Client: How does an antibody grip a surface where aromatic rings sit among acids, bases and small polar side chains? My target is an Amphi-Trp domain-containing protein from Halobacteria.

Its sequence: MTTDEDTTASAVTVSYRPATERVRQELQTPSYRGYLRKAQRGRVAVGDEWSEFVSCGCGTTEDVELRVERIEGGSAIGTETAFEFVSRTEPRA

My starting Fv: VH: EVQLVESGGGLVQPGGSLRLSCAASGFTIRNADIHWVRQAPGKGLEWVARINPYDGSTRYADSVKGRFTISADTSKNTAYLQMNSLRAEDTAVYYCARTKQYPHIPSTEFDYWGQGTLVTVSS VL: DIQMTQSPSSLSASVGDRVTITCRASQDIISKVSGLVAWYQQKPGKAPKLLIYWADTLQSGVPSRFSGSGSGTDFTLTISSLQPEDFATYYCQQFYNYRWTFGQGTKVEIK

Folding the sequences together gives this model.
Amino acid sequence: MTTDEDTTASAVTVSYRPATERVRQELQTPSYRGYLRKAQRGRVAVGDEWSEFVSCGCGTTEDVELRVERIEGGSAIGTETAFEFVSRTEPRA
Amino acid sequence: EVQLVESGGGLVQPGGSLRLSCAASGFTIRNADIHWVRQAPGKGLEWVARINPYDGSTRYADSVKGRFTISADTSKNTAYLQMNSLRAEDTAVYYCARTKQYPHIPSTEFDYWGQGTLVTVSS
Amino acid sequence: DIQMTQSPSSLSASVGDRVTITCRASQDIISKVSGLVAWYQQKPGKAPKLLIYWADTLQSGVPSRFSGSGSGTDFTLTISSLQPEDFATYYCQQFYNYRWTFGQGTKVEIK
């Protein structure tokens, strides 16, 4: 499957856990989204799991598990890729 | 200005225990992730453990999981590495290090390191 | 788990030479590898010193003869004109799945 190889996705929907207020707020920042585009640049697939973290104003990090739920307009994350974040609503089995 | 000073290294027999300290100055450790990284004599760097001193969460390398415990005492501005069931392969210089700091951008690299403390595990 | 393999393991070079060190993340796992790599310099008896972060960004105070590049699984550190103080061991470092992994190191020696 090579038809959209190296084509930049216009949007990627990413689910996150845990859904704390700090995580939710940090994921919304333009700085974090820019970081994520750089850190996860390249080929992306639905179901990919990213062991990531967010920074807080206090200087430490909180771990966050991200998962790719949907990809639009391409097959790779690039500098123009938009993120949509949705919390995961159930605990893992 | 920012400094990390390790202490507590020494000679210990296999199966023994040792506690390392990492005293921080020039910043408050509650505000930075703290790591231990070790280097066996003549060998490369190996990450050992991380703590977030703000909430106490920890991560460990598989090679030490179950035997080592990282902790922090923010009132003393100090992190610790409790090493139990020591083996010859744990012989190394142990560095503590902190992650580089950015607003709203997490960081995975270490901008300040201590000078290290030697742990020798030998009969 | 990621393995980081540096090439070469050692090299001999003269002052003024251009030196290139590569770092490759293993592909024997299925998981995605972060595109963020750091490079460190270490001299005997000293702690490592951060040179490059985020694959290509120079740490404050590091001479501009050092540069980094790469993405995906392949990264390079370049010293454009080797100086006497650059003889050291260099390590790449990656973050993946809440683990910090270093390459095995590249020793740069004076010829």
């Amino acid at each position: 499957m090579t038809t959209d190889e190296d084509t930049t996705a216009s949007a990627v929907t990413v689910s996150y856990r845990p859904a704390t207020e700090r995580v939710r707020q940090e994921l919304q920042t333009p700085s974090y989204r820019g970081y994520l585009r750089k850190a996860q640049r390249g080929r992306v697939a639905v179901g990919d799991e990213w062991s990531e973290f967010v920074s807080c104003g206090c200087g430490t990090t909180e771990d966050v598990e991200l998962r790719v739920e949907r990809i639009e307009g391409g097959s790779a994350i690039g500098t123009e890729t938009a993120f949509e974040f949705v919390s995961r609503t159930e605990p893992r089995a | 200005e920012v400094q990390l000073v390790e202490s507590g290294g020494g000679l210990v027999q296999p199966g023994g225990s040792l506690r390392l300290s990492c005293a921080a100055s020039g910043f408050t450790i509650r505000n930075a992730d703290i790591h231990w990284v070790r280097q066996a004599p003549g060998k490369g760097l190996e990450w050992v453990a991380r703590i977030n001193p703000y909430d106490g969460s920890t991560r460990y390398a598989d090679s030490v999981k179950g035997r080592f415990t990282i902790s922090a005492d923010t009132s003393k501005n100090t992190a610790y590495l409790q090493m139990n069931s020591l083996r010859a392969e744990d012989t190394a210089v142990y560095y503590c290090a902190r992650t580089k700091q950015y607003p709203h951008i997490p960081s995975t690299e270490f901008d300040y390191w201590g000078q290290g403390t030697l742990v020798t595990v030998s009969s | 788990d990621i393995q980081m393999t540096q090439s070469p393991s050692s090299l001999s070079a003269s002052v003024g030479d251009r030196v290139t060190i590569t770092c490759r993340a293993s592909q024997d796992i299925i998981s995605k590898v972060s595109g963020l790599v750091a490079w460190y310099q270490q001299k005997p008896g000293k702690a490592p010193k951060l040179l490059i972060y985020w694959a290509d960004t120079l740490q404050s105070g590091v001479p501009s003869r050092f540069s980094g590049s790469g993405s995906g699984t392949d990264f390079t550190l370049t010293i454009s004109s080797l100086q006497p103080e650059d003889f050291a061991t260099y390590y790449c470092q990656q973050f993946y799945n809440y683990r910090w992994t270093f390459g095995q190191g590249t020793k740069v020696e004076i010829k």

Consultant: It has to cover the rings without leaving the polar groups around them short of partners. None of these antibodies has been made or assayed; structures and outcomes alike are predictions. Numbering is sequential along each chain, and binder residues are marked VH or VL. The reference is the best design so far.

Client: VH P106 rests against target Y32, Y35, F53 and V54. Is VH P106I a predicted upgrade for binding?

Consultant: No, it's a large predicted downgrade. The mutant has no reliable modelled pose, so its contacts are unknown. Proline's ring may both fit this aromatic patch and hold CDR-H3 in shape.

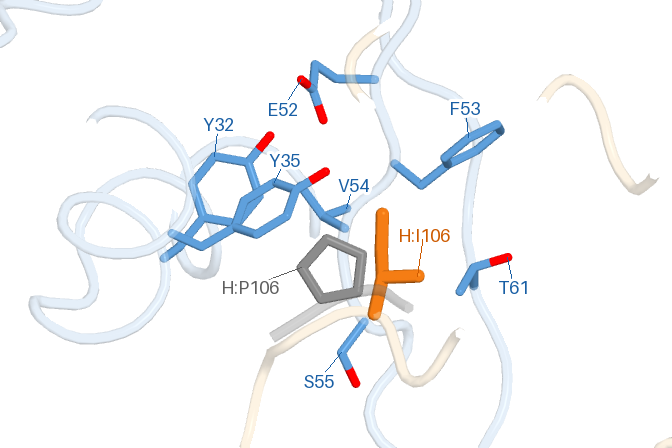
VH P106I beside target Y32, Y35, F53 and V54, with the old side chain gray, the new one orange and target residues blue. In every panel, a dashed line is a polar contact in that particular model; the text follows the consensus of the predictions, so the two can differ.

Client: VL L36 touches target Y35, K38 and A39, while VL D56 has no steady partner. Is predicted binding preserved, improved or reduced following VL L36M and VL D56P?

Consultant: Reduced. Methionine keeps target Y35 and A39 but loses K38, which the proline only grazes. VL K32 also loses its hydrogen bond to the target R43 backbone. Either replacement could be unsettling CDR-L1.

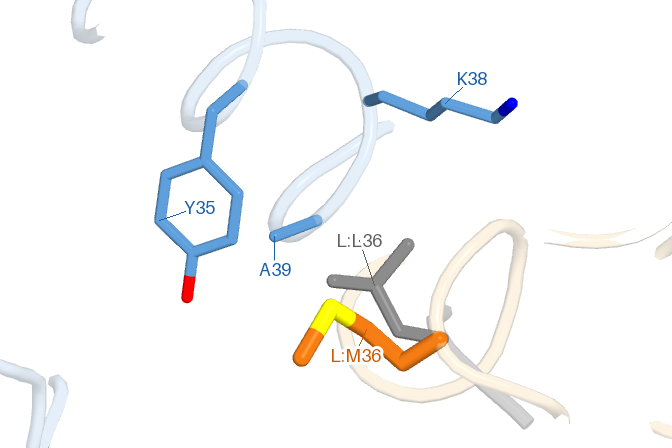
VL L36M beside target Y35, K38 and A39.

Client: VL Y98 lies against target S51 and D63. Does VL Y98V gain or lose computed affinity?

Consultant: It gains computed affinity and becomes the reference. Valine sits along target S51, E52 and F53, while VL F95 reaches target Y35 and VL N97 hydrogen-bonds to target Q40. A smaller aliphatic side chain probably lets CDR-L3 settle better against this strand.

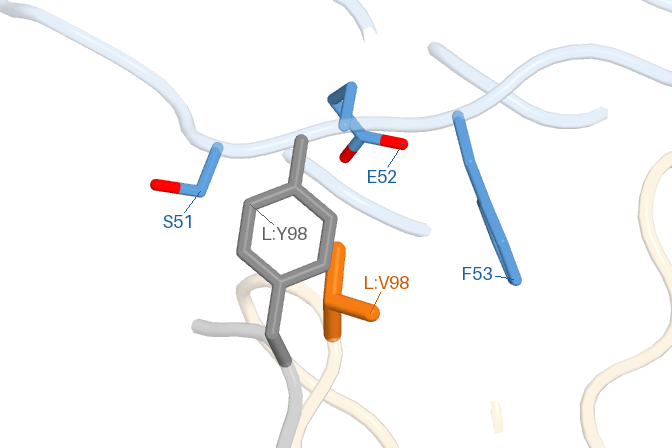
VL Y98V beside target S51, E52 and F53, with the old binder laid onto the new pose.

Client: VH N52 hydrogen-bonds to target T60 and the T61 backbone, and VL L36 touches target Y35, K38 and A39. Do VH N52S and VL L36E make a better predicted binder?

Consultant: No, a much poorer one is predicted, with no dependable pose. Serine may be too short for asparagine's bonds, and glutamate puts charge into a largely nonpolar contact. Their effects can't be separated.

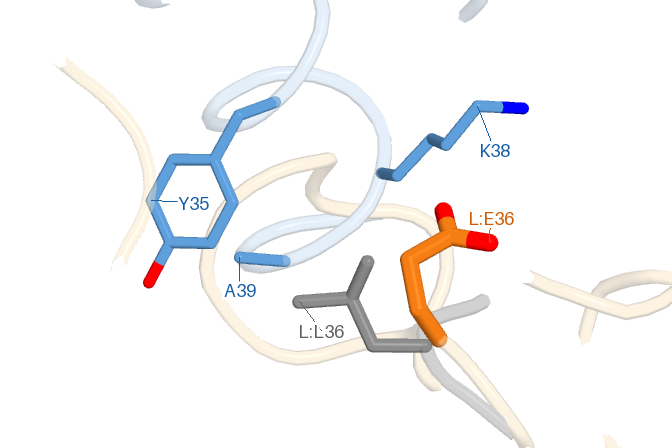
VL L36E laid onto the earlier design's pose, near target Y35, K38 and A39.

Client: VH A32 grazes target G59 and T60, and VL F95 meets target Y35 and F53. With VH A32D and VL F95D, is the expected binding stronger or weaker?

Consultant: Far weaker, by prediction, and no trustworthy complex emerges. Burying a carboxylate against two aromatic rings is probably costly, though the VH replacement may contribute.

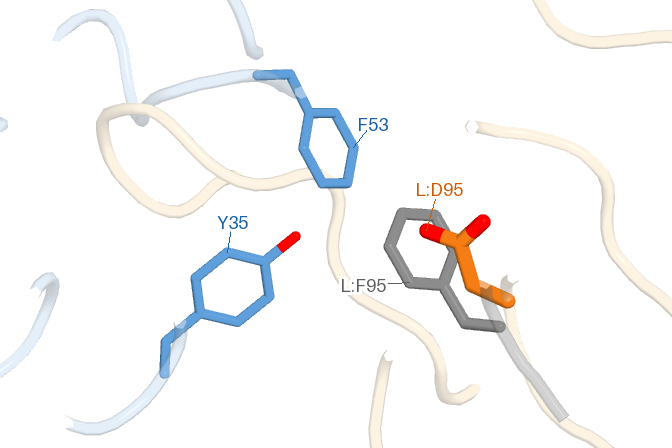
VL F95D laid onto the earlier design's pose, near target Y35 and F53.

Client: VL S31 leans on target R43. Is VL S31Y a modelled upgrade over the reference?

Consultant: No, it's a steep downgrade. Tyrosine finds no lasting contact, the backbones of VL V33 and VL G72 lose their hydrogen bonds to target R41, and VH D33 stops packing against target T61. The ring may be too bulky for CDR-L1 to lie along this target loop.

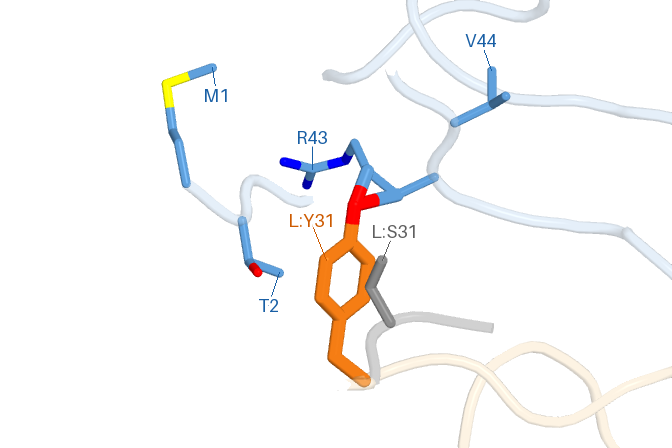
VL S31Y with target M1, T2, R43 and V44.

Client: VH D33 contacts target T60 and hydrogen-bonds to both the side chain and backbone of T61; VH A32 skims target G59 and T60. Do VH A32N and VH D33S preserve, improve or reduce predicted binding?

Consultant: They reduce it. Serine hydrogen-bonds to target T60, the new asparagine brushes that residue, and VH N31 picks up target G59. These additions seemingly can't repay the lost hold on target T61, although neither replacement is seen alone.

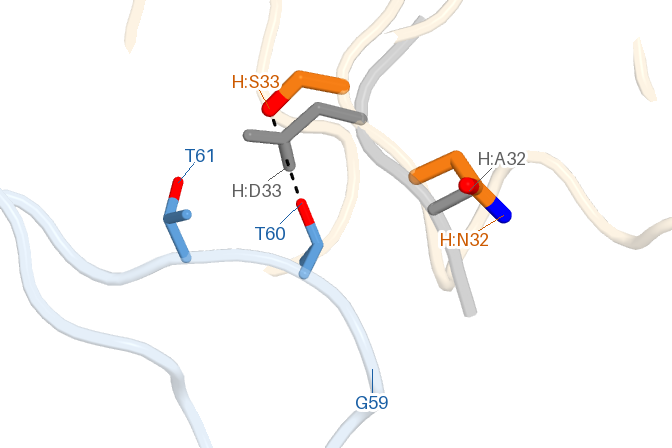
VH D33S and VH A32N beside target G59, T60 and T61.

Client: VL N97 bonds to target Q40 and touches S51, and VL L36 covers target Y35, K38 and A39. Does a mutant with VL L36M and VL N97H gain or lose affinity?

Consultant: It's predicted to lose affinity. Methionine keeps leucine's partners, and histidine keeps the bond to target Q40 while trading S51 for W50. The contacts don't explain the loss. VL L36M has now appeared in both this setback and an earlier one, but never alone.

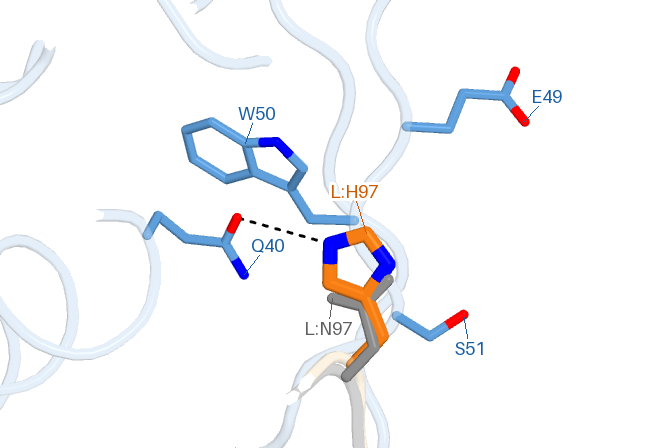
VL N97H beside target Q40, E49, W50 and S51.

Client: VL G35 shares a backbone hydrogen bond with target K38. Is VL G35R expected to bind better than the reference?

Consultant: No, it's expected to bind more poorly. Arginine lands against target R41, bringing like charges together. VL V33 and VL G72 lose their bonds to that residue, and VL F95 leaves target Y35. Repulsion and the loss of glycine's flexibility are both plausible causes.

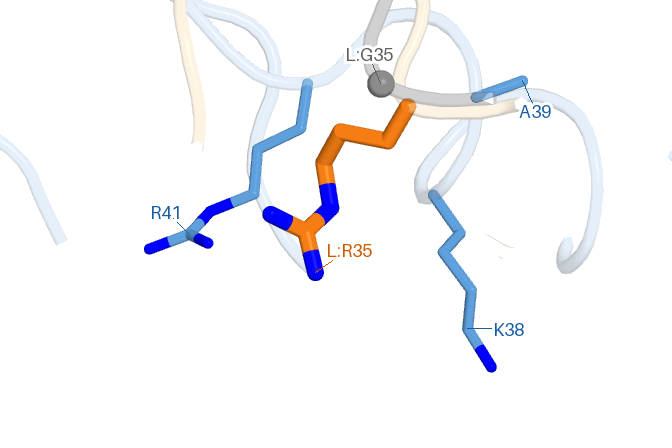
VL G35R near target K38, A39 and R41, with the old binder laid onto the new pose.

Client: VH R50 forms a salt bridge with target D63, and VH Y54 rests on target C58. Which describes VH R50E with VH Y54L, a stronger binder or a weaker one?

Consultant: A much weaker one in the prediction, with no credible placement. Reversing the charge opposite target D63 probably turns attraction into repulsion, though losing the tyrosine ring could matter too.

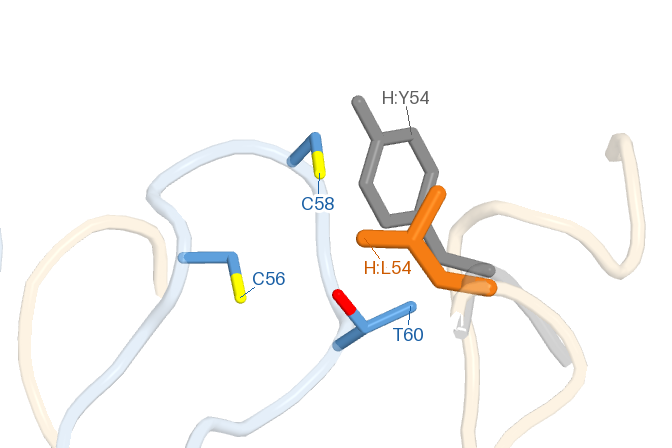
VH Y54L beside target C56, C58 and T60.

Client: VH S107 just reaches target F53 and T61, and VL V98 lines target S51, E52 and F53. Are VH S107N and VL V98L a computed upgrade?

Consultant: Yes, an upgrade, and both join the reference. Each position keeps its partners, while VL F95 loses target Y35, so the contacts offer no clear explanation. Leucine may fill the space better, but the credit belongs to the pair.

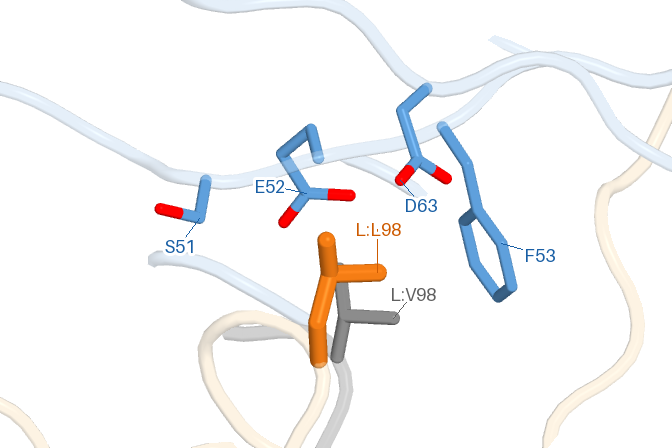
VL V98L beside target S51, E52, F53 and D63.

Client: VH P106 still nestles among target Y32, Y35, F53 and V54, and VL N97 engages target Q40 and S51. Is modelled binding preserved, improved or reduced following VH P106N and VL N97D?

Consultant: Sharply reduced, and the pose is too uncertain to read. As with isoleucine, removing proline may cost the loop its shape. The aspartate also adds negative charge near an acidic target strand.

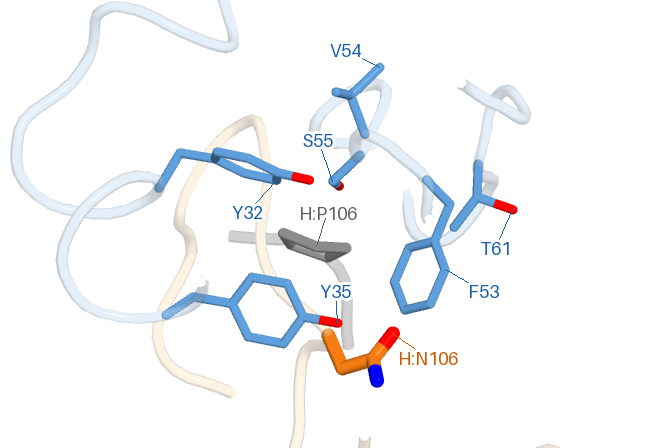
VH P106N beside target Y32, Y35, F53 and V54.

Client: VH T108 touches target F53, and the VL V33 backbone hydrogen-bonds to target R41. Do VH T108K and VL V33I gain or lose affinity together?

Consultant: They lose a great deal of predicted affinity. Lysine keeps target F53, bonds to Y35 and forms a salt bridge with E52, while VL D56 pairs with target K38. But isoleucine has no steady contact, VL G72 releases target R41, VL N97 loses its bond to target Q40, and VL G35 shifts from target K38 to A39. New salt bridges apparently can't offset the disturbed VL hydrogen bonds, whichever replacement disturbs them.

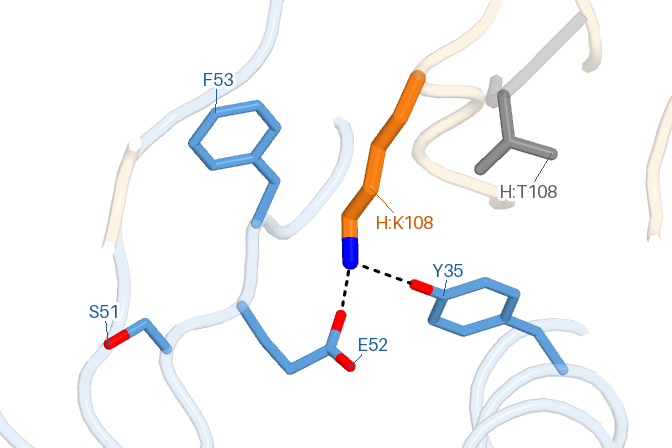
VH T108K beside target Y35, S51, E52 and F53.

Client: VH I34 has no regular target contact, and VL L98 lies on target S51, E52 and F53. Is the mutant with VH I34M and VL L98Y the better binder?

Consultant: No, it's computed to be far poorer. Tyrosine hydrogen-bonds to target D63 and the E52 backbone, VH R50 gains target T61, and VL W54 gains target Y35. Yet VH D33 and VH N52 stop packing against target T60, and VH D33 loses its bond to the target T61 backbone. This fits the earlier preference for an aliphatic residue at VL 98, though methionine could also shift CDR-H1.

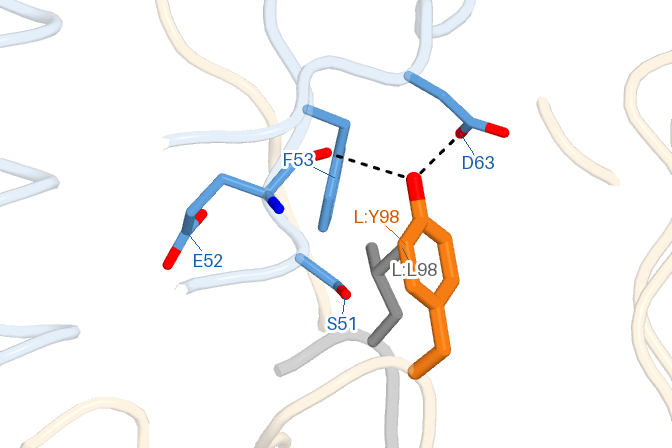
VL L98Y beside target S51, E52, F53 and D63.

Client: VH D33 touches target T60 and bonds to T61, while VL S31 meets target R43 through packing and a backbone hydrogen bond. Do VH D33W and VL S31G give a stronger or weaker binder?

Consultant: A much stronger predicted binder, and both are kept. Tryptophan retains a hydrogen bond to target T61 and lies against T61 and F53. Glycine preserves the backbone bond to target R43. VH N31 gains bonds to the target C58 and G59 backbone, and VH N52 to target T61, although some VH packing against target T29, S31 and T60 goes. Aromatic contact with target F53 is a plausible reason, but glycine may also help CDR-L1 settle.

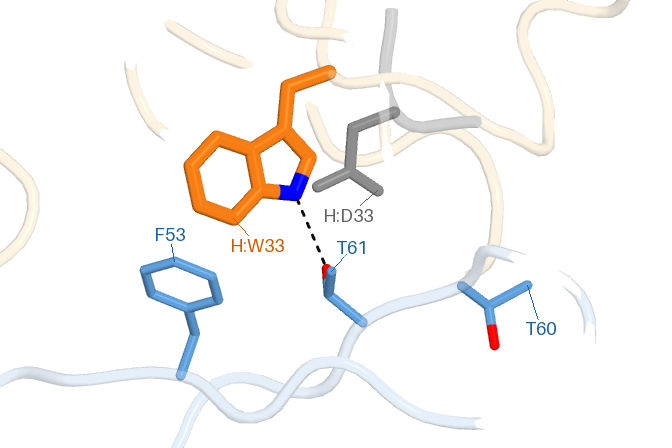
VH D33W beside target F53, T60 and T61.

Client: Which design comes out best overall?

Consultant: That mutant, predicted to bind far better than the start. It carries VH D33W, VH S107N, VL S31G and VL Y98L.

Its sequence: VH: EVQLVESGGGLVQPGGSLRLSCAASGFTIRNAWIHWVRQAPGKGLEWVARINPYDGSTRYADSVKGRFTISADTSKNTAYLQMNSLRAEDTAVYYCARTKQYPHIPNTEFDYWGQGTLVTVSS VL: DIQMTQSPSSLSASVGDRVTITCRASQDIIGKVSGLVAWYQQKPGKAPKLLIYWADTLQSGVPSRFSGSGSGTDFTLTISSLQPEDFATYYCQQFYNLRWTFGQGTKVEIK

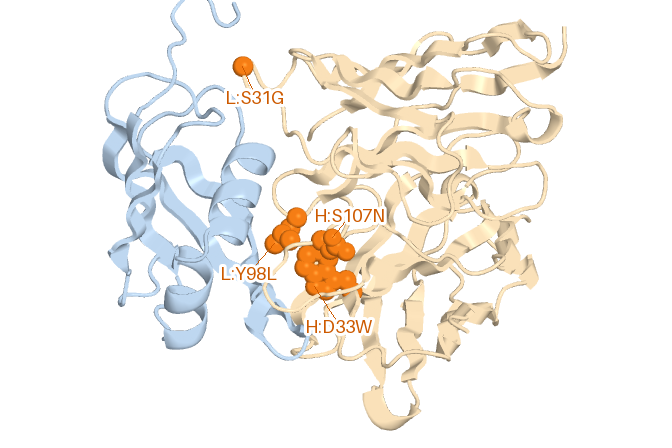
The whole final complex, with the target pale blue, the binder pale orange and side chains that differ from the start as orange spheres.

Client: So what does this target want from a binder?

Consultant: The predictions favor uncharged packing over target Y35 and F53, supplied by VH W33, VH P106, VH T108, VL L36 and VL F95, with an aliphatic side chain at VL 98. Around that core, they favor VH R50 and VH R59 opposite target D63, and hydrogen-bonding asparagines at VH 31, VH 52 and VL 97. Small residues at VL 31 and VL 35 appear to let the CDR-L1 backbone bond to target K38, R41 and R43.

They disfavor replacing VH P106, adding bulk to CDR-L1, placing charge on the aromatic patch, and setting like charges against target R41 or D63. Several of those cautions rest on paired replacements, so the clearest concern VH 106, VL 31 and VL 35.